The target is a UDP-glycosyltransferases domain-containing protein from Pooideae, shown here as a sequence that may be one domain of it: MHTSSRDPCSSAGAATRTRASCPWPRTPRGSMGSVVYLSFGSGGTLTLRQTTELALALEMTQCRFVWVVKRPDEDTASGAFFGTRRGEDDDDELGFLPRGFLQRTSGVGLVLPSWAPQTAILAHASVGCFVTHCGWNSSLESILNGVPMVAWPLYAEQKMNATMLEVQAGVAVRIHADADGFFSKEEIAGVIRRLMDEEEGAGMRKRICELRDKAKQALTKHGSSALGLAHIANTWTASCSEK
The binder is a 75-residue minibinder of three helices, and it starts as: SEEEAVSLLIELAGSEDAPPQVQFNLIMYIADPDAFDPERLEEFKNALRDYIEKKKKEGKISEGQAKALLEILFS

Here is the predicted structure of the unmutated complex.
Amino acid sequence: MHTSSRDPCSSAGAATRTRASCPWPRTPRGSMGSVVYLSFGSGGTLTLRQTTELALALEMTQCRFVWVVKRPDEDTASGAFFGTRRGEDDDDELGFLPRGFLQRTSGVGLVLPSWAPQTAILAHASVGCFVTHCGWNSSLESILNGVPMVAWPLYAEQKMNATMLEVQAGVAVRIHADADGFFSKEEIAGVIRRLMDEEEGAGMRKRICELRDKAKQALTKHGSSALGLAHIANTWTASCSEK
Amino acid sequence: SEEEAVSLLIELAGSEDAPPQVQFNLIMYIADPDAFDPERLEEFKNALRDYIEKKKKEGKISEGQAKALLEILFS
């Protein structure tokens, strides 16, 4: 018997999460969990080639999306960026995107240059997936809002965070690069669809809602945070003493 | 006392102004303590140390309290 295609985190109550300037409609029942939010953090920049491939992947999914995009790093000779920077593209912040992409996706996608109110977006009931670099802040914000993740780590602690989110917690799906370190549009689109539409995604949404509830309890100044840390400290102290 | 130092550590790490790295690792550890290998635990301890030093500089804890906390983490 089919009873629930609903997001397990945000059934009837999602409409009251935020009044911030969410760029998507506030129709929680009709569009719950239908939007893919993408951001790679303040320092995260993809190559032009990878940015192009991501844009094509978003078209392939036919999902609604909100994409915070930064001007890509170009693998050109040194100085080429500075040459074009001298006012050539100042009025076209998104000119690096594939020709016609913005027009073809204007009915389903929103592309934001550089910045977005990320906490407000993640709190909106319509967001069902966060494509993220897995930085500390972004991972925490996604957990606290019950939004499962596509893990796309770029460097440093992000790779460890991605492993913890995917393997230990089961609240993320990591995308996989080819032998050259490139993420094909087929891989990107496939992972997004697994998370958005399939049984794997439904299980993940349940797990992240459970993790969200634990996280909110652990981060209050009430006893659950104190109890969790007391357990940690006691374990560390006992381990040292036994030697 | 060591018990008082542990209580202080708990209060600092659980506070709303604790760094996101501290709070993320706290959440993940509570969710599955057995998934924390020694490297992850060491990174968690290092984040706590940096936070303790910050609170000492802010005058929120004494030098003695900070020393006691660091001894718990890095004995």
């Amino acid at each position: 018997m089919h009873t629930s295609s609903r997001d397990p985190c945000s059934s009837a109550g999602a409409a009251t999460r935020t009044r911030a300037s969410c760029p998507w409609p506030r129709t929680p029942r009709g569009s719950m969990g239908s939007v893919v939010y993408l951001s790679f953090g303040s320092g995260g920049t993809l190559t032009l080639r990878q940015t192009t491939e991501l844009a094509l992947a978003l078209e392939m999914t036919q999902c609604r999306f909100v994409w915070v995009v930064k001007r890509p790093d170009e693998d050109t000779a040194s100085g080429a960026f500075f040459g074009t920077r001298r006012g050539e593209d100042d009025d076209d912040e998104l000119g690096f995107l594939p020709r016609g992409f913005l027009q073809r996706t204007s009915g389903v996608g929103l592309v934001l240059p550089s910045w977005a109110p990320q906490t407000a977006i993640l709190a909106h009931a319509s967001v069902g997936c966060f494509v993220t670099h897995c930085g500390w802040n972004s991972s925490l914000e996604s957990i606290l809002n019950g939004v499962p993740m596509v893990a796309w780590p770029l460097y440093a602690e992000q790779k460890m965070n991605a492993t913890m989110l995917e393997v230990q917690a089961g609240v993320a799906v990591r995308i996989h690069a080819d032998a050259d370190g490139f993420f094909s549009k087929e891989e990107i689109a496939g992972v997004i669809r697994r998370l958005m539409d399939e049984e794997e995604g439904a299980g993940m949404r349940k797990r992240i809602c459970e993790l969200r509830d634990k996280a909110k309890q652990a981060l209050t100044k009430h006893g659950s945070s104190a109890l969790g840390l007391a357990h940690i400290a006691n374990t560390w102290t006992a381990s040292c003493s036994e030697k | 006392s060591e018990e008082e130092a542990v209580s202080l550590l708990i209060e600092l790490a659980g506070s709303e102004d604790a760094p996101p790295q501290v709070q993320f690792n706290l959440i993940m550890y509570i969710a599955d303590p057995d998934a924390f290998d020694p490297e992850r635990l060491e990174e968690f301890k290092n984040a706590l140390r940096d936070y303790i030093e910050k609170k000492k500089k802010e005058g929120k804890i004494s030098e003695g309290q900070a020393k006691a906390l660091l001894e718990i983490l890095f004995s």

Proteins of this family transfer sugars from UDP-sugar donors to other molecules. The site considered here is built from target helices. One stretch carries W136, N137, S139, L140 and I143; a second carries M160, N161, M164, L165, Q168 and A169; a third runs from R207 through L211, K214, A215, A218 and L219 to K221 and H222; T235 and W236 lie near the end of the chain. The surface is mostly greasy, with two tryptophans and two methionines, but amides sit among the nonpolar groups and basic residues line the third stretch. A binder therefore needs nonpolar side chains that fit, with polar or acidic ones where the surface changes character.

All structures and binding effects described here are computed predictions; none has been measured in an experiment.

The starting binder has no reliably predicted placement on the target, so its contacts cannot be listed. It is the first current lead.

## Variant 1: L26I/Y29Q/F44M

Three substitutions enter together: L26I and Y29Q in binder helix 2, and F44M in helix 3. In the current lead, none of these residues has a dependable predicted contact. Predicted binding is reduced, and the current lead stays. The variant has no trustworthy pose either, so contacts do not explain the result. One possibility is that replacing two aromatic rings costs nonpolar surface, but the three effects cannot be separated.

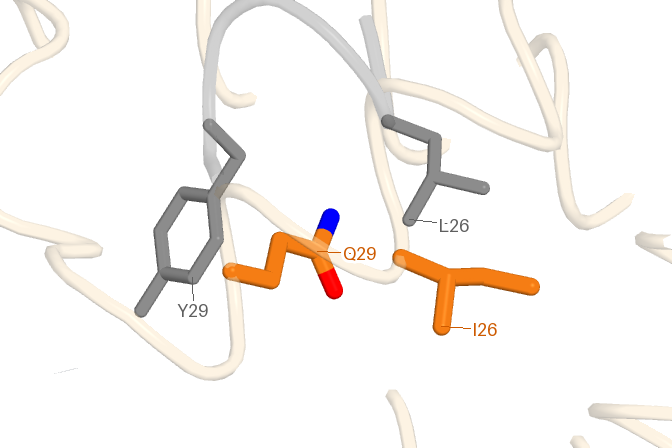
L26I and Y29Q, with old side chains gray and new ones orange (target residues are blue in these views, but none is close enough to be drawn here), the old binder being laid onto the new pose. In every panel, a dashed line is a polar contact in that particular model; a bond that most other predictions lack is treated as absent in the text.

## Variant 2: P20D/M28Q/Y29H

The substitutions P20D, M28Q and Y29H all fall in binder helix 2. The old proline, methionine and tyrosine still have no reliable target contacts to compare. The calculation disfavors this variant, and the current lead is kept. No dependable placement emerges for the new side chains. Exchanging a nonpolar methionine for a polar glutamine may suit a greasy surface poorly, though the result belongs to the set of three.

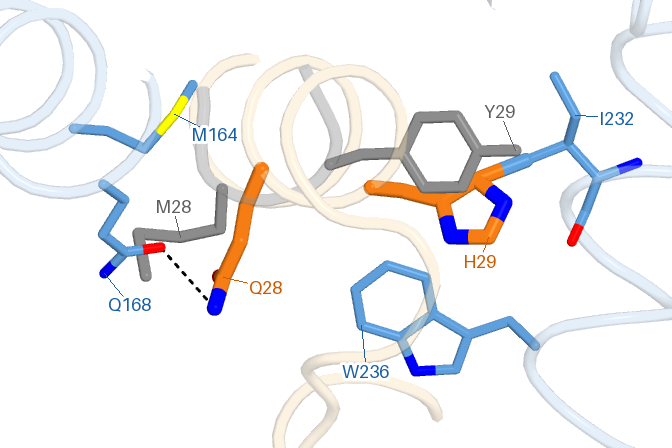
M28Q and Y29H near target residues M164, Q168, I232 and W236, with the old binder laid onto the new pose.

## Variant 3: P20G/Q21E

P20G and Q21E change neighboring residues in binder helix 2. Neither old side chain has a contact that can be trusted. Predicted binding is improved, and this variant becomes the current lead. A confident placement now appears: G20 makes slight contact with target W136 and N137, while E21 rests against W136. Glycine's small size may allow a close approach to the tryptophan, but the pair was changed together and neither substitution can claim the gain.

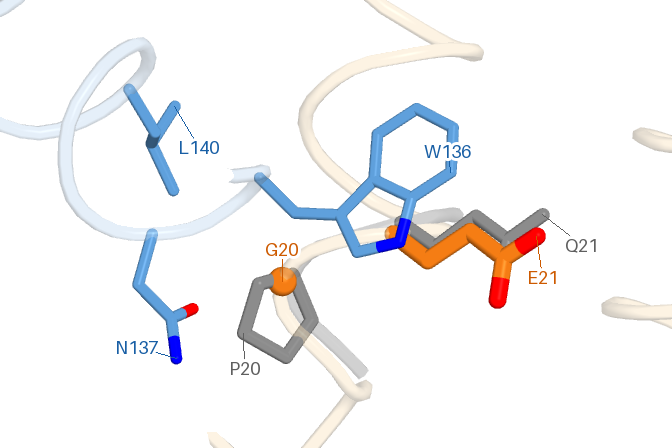
P20G and Q21E beside target residues W136, N137 and L140.

## Variant 4: F36P/E43Y

F36P alters a binder loop, and E43Y alters helix 3. In the current lead, F36 lies against target M164, and E43 just reaches M160. The pair is predicted to be harmful, so the lead does not change. Neither P36 nor Y43 has a confidently placed contact. Proline offers less nonpolar surface than phenylalanine, which may weaken the hold on M164, but the contribution of Y43 remains unknown.

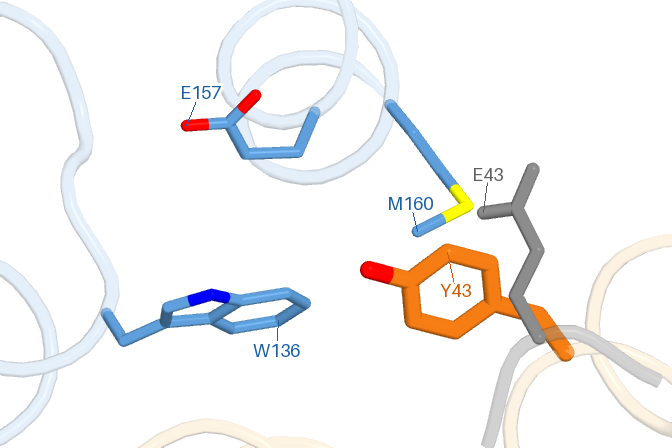
E43Y near target residues W136, E157 and M160.

## Variant 5: E3D/K45R/L48V

E3D shortens an acidic side chain in binder helix 1, while K45R and L48V alter helix 3. E3 has no steady contact with the target; K45 and L48 both lie against target W236. Predicted binding is reduced, and the current lead is retained. The contacts to W236 can no longer be assigned with confidence. Valine is smaller than leucine and may cover the tryptophan less well, although K45R or E3D could also contribute.

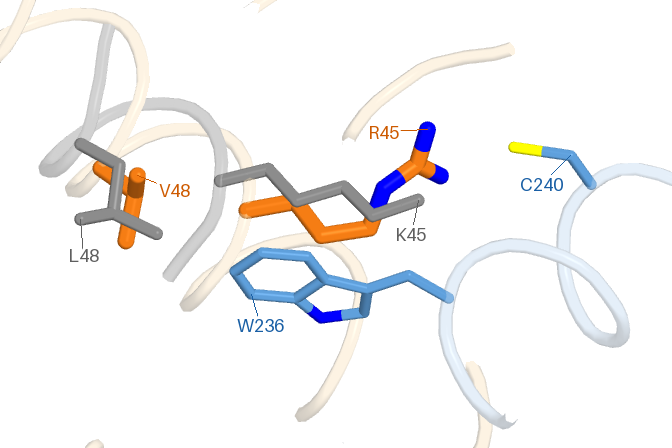
K45R and L48V near target residues W236 and C240.

## Variant 6: F36V

A single substitution, F36V, replaces the loop phenylalanine that rests on target M164. The calculation strongly disfavors it, and the current lead stays in place. V36 has no dependable contact, and the pose as a whole loses its certainty. Because nothing else changes, the predicted loss can be assigned to this position. Valine is nonpolar but much smaller than phenylalanine and has no ring, so it probably fills the space beside the methionine less completely.

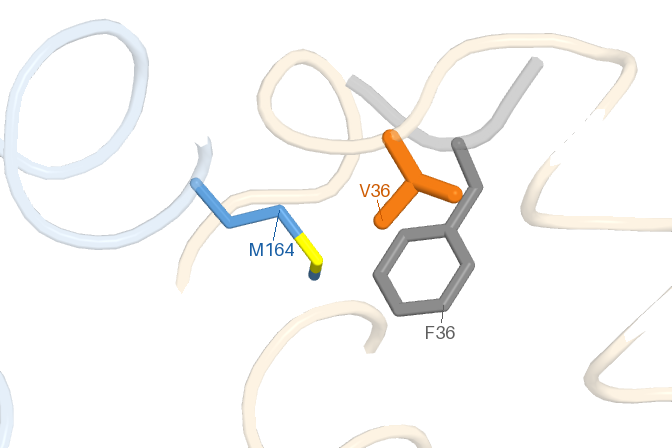
F36V beside target residue M164.

## Variant 7: N25T/A35R/R40H

N25T lies in binder helix 2, A35R in the loop and R40H in helix 3. In the current lead, N25 grazes target W136 and M164, A35 sits against Q168, and R40 lies along M160 and M164. Together the substitutions are predicted to be strongly harmful, and the lead is unchanged. None of the new residues has a reliable contact. Arginine is far larger than alanine and may crowd the loop, but the separate effects are not resolved.

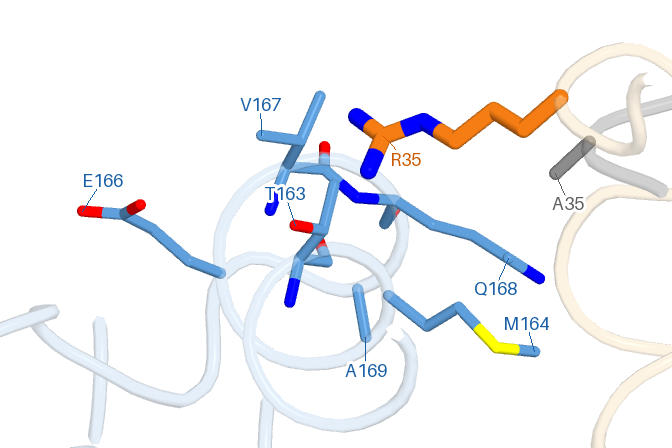
A35R near target residues T163, M164, E166, V167, Q168 and A169, with the variant laid onto the earlier design's pose.

## Variant 8: I30L

I30L exchanges one nonpolar side chain for another of equal size but different branching. The old I30, in binder helix 2, makes only slight contact with target A218 and G228. Predicted binding is strongly improved, and I30L joins the current lead. L30 now rests firmly on A218, and the whole pose shifts. F24 trades N161 for M164, I27 meets L140, and M28 meets L211, while I10 loses L229 and Q23 loses its firmer contact with L140. The leucine's shape may simply fit better here, with the shift bringing other nonpolar residues into use.

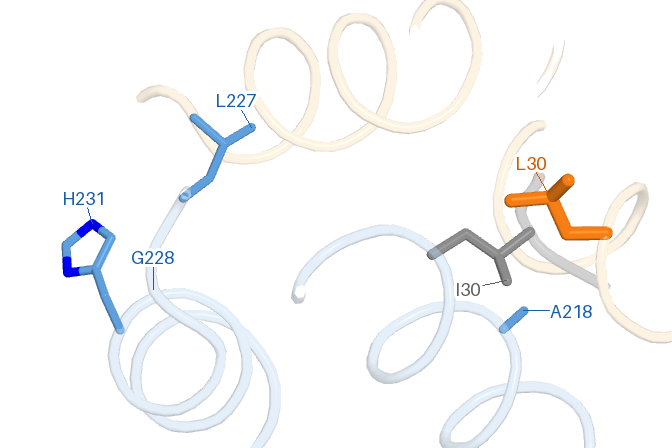
I30L near target residues A218, L227, G228 and H231.

## Variant 9: G20K/E21D/Q23H

Three substitutions fall near the start of binder helix 2: G20K, E21D and Q23H. In the current lead, G20 brushes target W136 and N137, E21 lies against W136, and Q23 lightly touches N137 and L140. The calculation strongly disfavors the set, and the lead is kept. No contact survives with confidence. Lysine brings both length and charge to a place where glycine fits closely, a plausible source of trouble that the combined test cannot isolate.

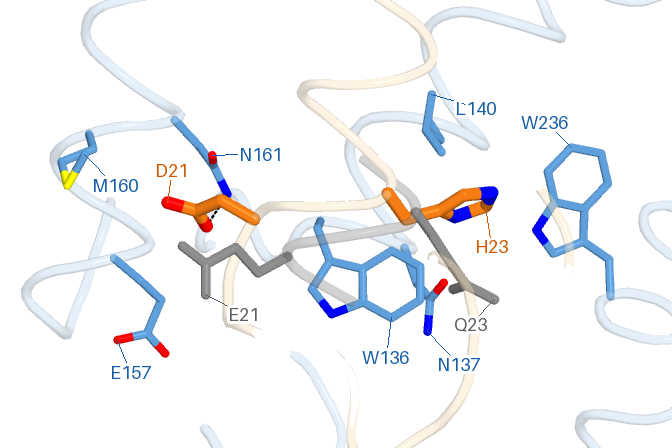
E21D and Q23H near target residues W136, N137, L140, E157, M160, N161 and W236.

## Variant 10: E11W/Q23P

E11W places a large aromatic residue in binder helix 1, and Q23P places a proline in helix 2. E11 has no steady target contact, whereas Q23 lightly touches target N137 and L140. Predicted binding is strongly reduced, and the current lead remains. Neither new residue has a trustworthy contact. Proline is poorly tolerated inside helices and may disturb helix 2, but the added tryptophan could be equally responsible.

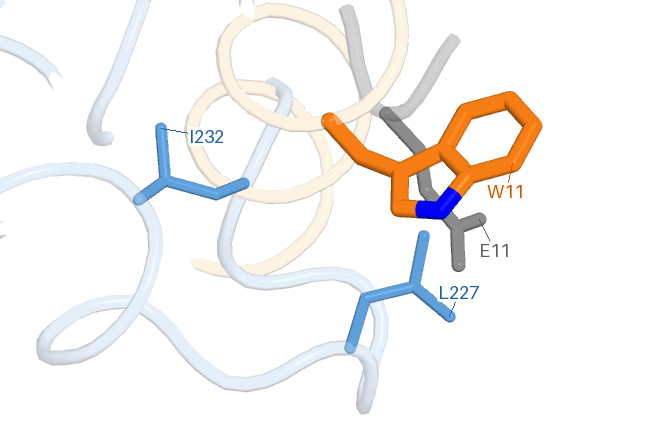
E11W near target residues L227 and I232, with the variant laid onto the earlier design's pose.

## Variant 11: F36V

F36V is tested in the background that now contains L30. The loop phenylalanine again lies against target M164. The substitution is predicted to be strongly harmful, and the current lead stands. V36 has no confident contact. The likely reason is again the smaller side chain, which offers M164 less nonpolar surface; the improved helix 2 does not make up for it.

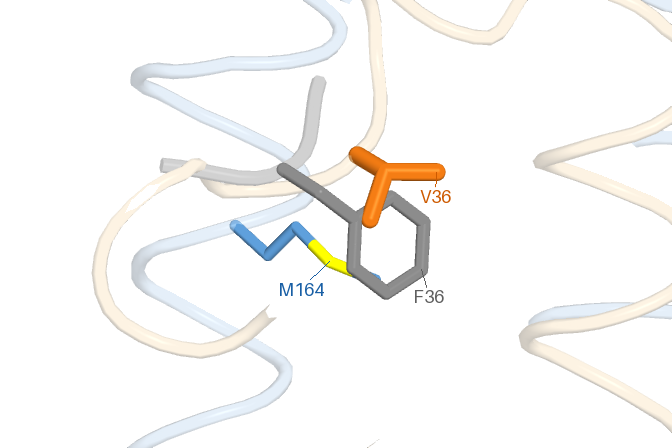
F36V beside target residue M164, in the background carrying L30.

## Variant 12: A13Y

A13Y puts a bulky aromatic side chain in binder helix 1, where the old alanine has no steady contact with the target. Predicted binding is strongly reduced, and the lead is unchanged. Y13 does gain a contact, lying against target L229, but the pose shifts. One new contact evidently does not ensure a better predicted interface. Tyrosine's bulk may push the binder away from its preferred placement.

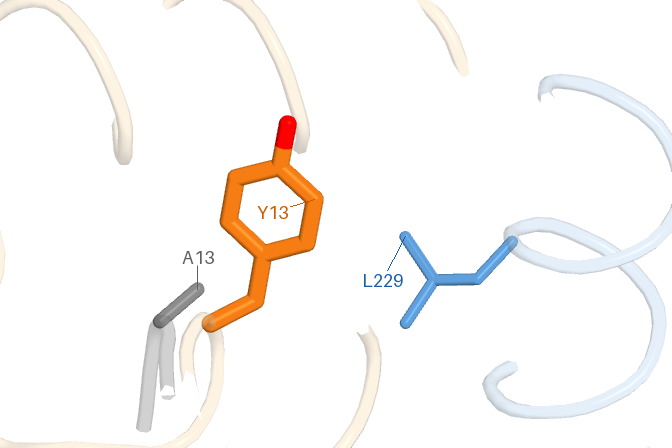
A13Y beside target residue L229, with the old binder laid onto the new pose.

## Variant 13: I27E/A31Y

I27E and A31Y both alter the face of binder helix 2 that meets the target. I27 sits among target L140, A215 and L219, and A31 lies against K214 and A215. The calculation strongly disfavors the pair, and the current lead is carried on. Neither new residue is placed with confidence. A charged glutamate is a poor match for the nonpolar surroundings of I27, while the larger Y31 may add crowding; the test does not divide the loss between them.

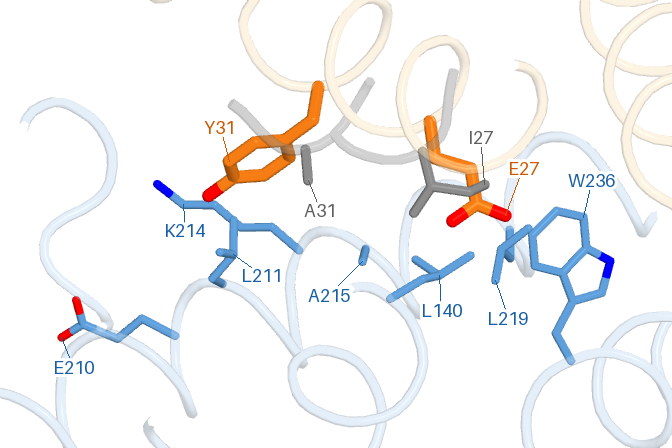
I27E and A31Y near target residues L140, E210, L211, K214, A215, L219 and W236, with the variant laid onto the earlier design's pose.

## Variant 14: S15A/I27V/K56E

S15A lies in a binder loop, I27V in helix 2 and K56E in helix 3. S15 and K56 have no steady target contacts; I27 rests on target L140, A215 and L219. Predicted binding is improved, and all three substitutions enter the current lead. V27 keeps the same three neighbors, while A15 and E56 remain without steady contacts. The pose shifts, but the listed contacts do not explain the gain, and no single substitution can be credited. Valine's smaller nonpolar side chain is at least compatible with this pocket.

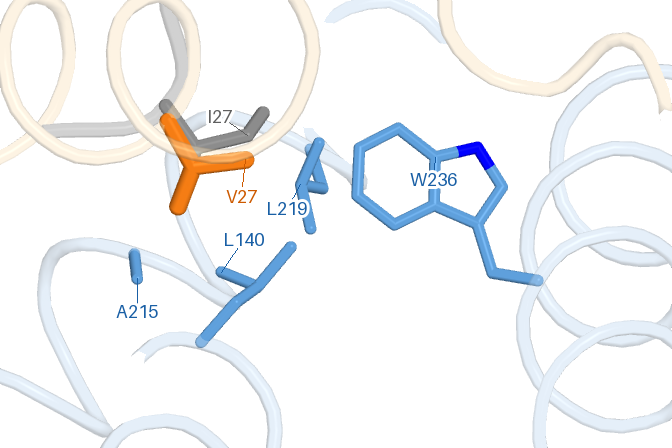
I27V near target residues L140, A215, L219 and W236.

## Variant 15: S7E/E21Q/F36V

S7E changes binder helix 1, E21Q changes helix 2 and F36V changes the loop. In the current lead, S7 touches target H222, E21 lies against W136, and F36 rests on M164. Together they are predicted to be strongly harmful, so the lead is retained. E7 loses H222, Q21 keeps W136, and V36 only grazes M164. The pose shifts: Q23 gains L140, Y29 gains I232 and L41 gains W236, while A35 loses M164. The smaller V36 is a likely contributor, given the results for F36V alone, but the other two effects remain unresolved.

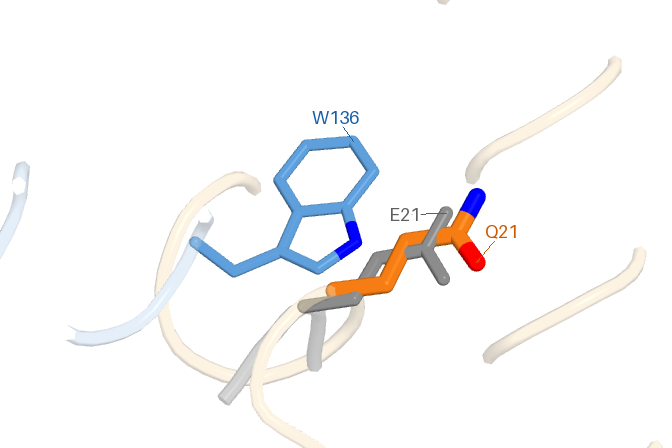
E21Q beside target residue W136, with the old binder laid onto the new pose.

## Variant 16: E21Q/F36V

E21Q and F36V are paired without a change at S7. E21 lies against target W136, and F36 against M164. Predicted binding is strongly reduced, and the current lead remains. Q21 still meets W136, but V36 has no steady contact. The pose shifts, with V6 reaching L229 and Y29 reaching I232 and T235. These new contacts do not offset the predicted loss, for which reduced nonpolar surface at position 36 is again a reasonable explanation; the effect of E21Q is not isolated.

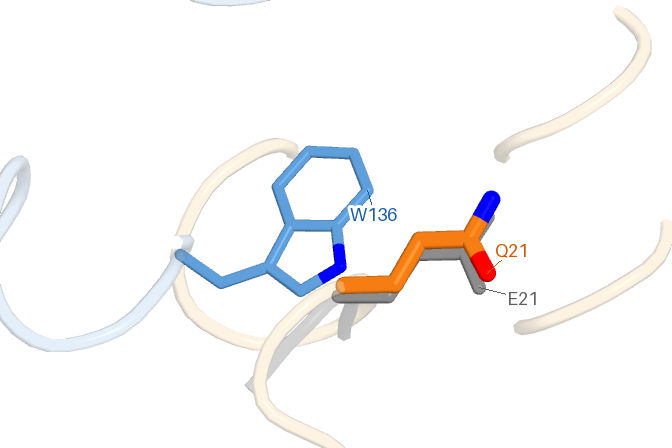
E21Q beside target residue W136 in the E21Q/F36V pair, with the old binder laid onto the new pose.

## Variant 17: A35G

A35G removes the small side chain of a loop alanine that rests on target M164. The calculation strongly disfavors this single substitution, and the current lead is kept. G35 has no steady target contact. Glycine lacks alanine's methyl group and makes the chain more flexible, so the loop may lose both a nonpolar touch and some of its order.

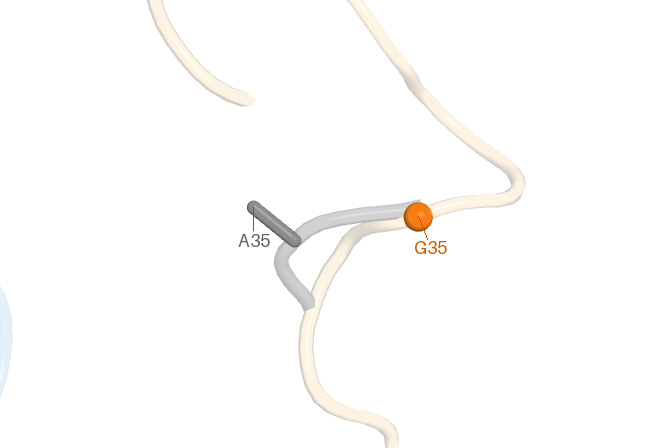
A35G, with the old binder laid onto the new pose and no target residue close enough to be drawn.

## The final lead

The best design overall is the one from variant 14, which carries P20G/Q21E, I30L and S15A/I27V/K56E: SEEEAVSLLIELAGAEDAPGEVQFNLVMYLADPDAFDPERLEEFKNALRDYIEKKEKEGKISEGQAKALLEILFS

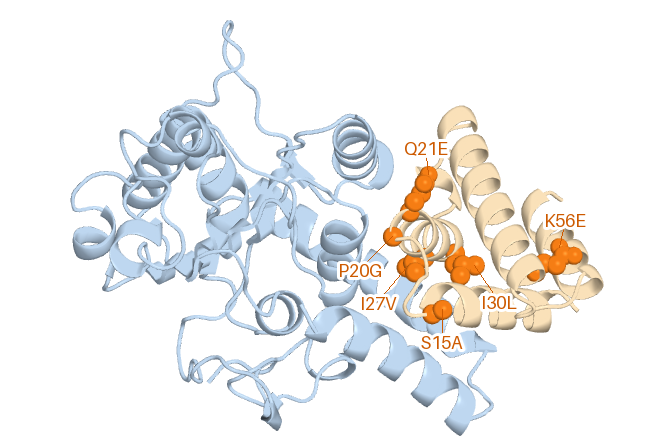
The whole final complex, with the target pale blue, the binder pale orange, and the side chains that differ from the start shown as orange spheres.

Its predicted binding is strongly improved over the starting design, and its interface is now modelled with confidence.

## What this target wants from a binder

The predictions favor a nonpolar core on binder helix 2. F24 reaches target W136, S139, L140 and M164; V27 fits among L140, A215 and L219; M28 meets M164 and L211; and L30 rests on A218. Position 30 gives the clearest lesson, since leucine alone strongly improves on isoleucine in the calculation. At position 27, isoleucine and valine both fit, while glutamate appears only in a pair predicted to be harmful. A31, against K214 and A215, is best kept small, though its tyrosine replacement was tested only in that same pair.

The loop needs F36 and A35, both against target M164. Valine at 36 is strongly disfavored alone in two backgrounds, so a large aromatic side chain is the safer choice there. At 35, glycine alone is strongly disfavored, and arginine fails in company, which suggests keeping alanine.

Polar groups serve the edges. D32 forms a modelled salt bridge with target R207, and R40 hydrogen-bonds to N161 while lying against W136 and M164. E43 meets M160, Q23 meets W236, and E21 meets W136. In helix 1, S7 touches H222 and I10 touches L219. D32, F24 and I10 were never varied, so their importance is inferred from contacts alone. Glycine at 20 accompanies a predicted gain, but its share is unknown.

The predictions advise against shrinking F36, trimming A35, or adding bulk at A13, even when a new contact results. Charge in the helix 2 core and proline at 23 also look risky, though those tests combined several substitutions.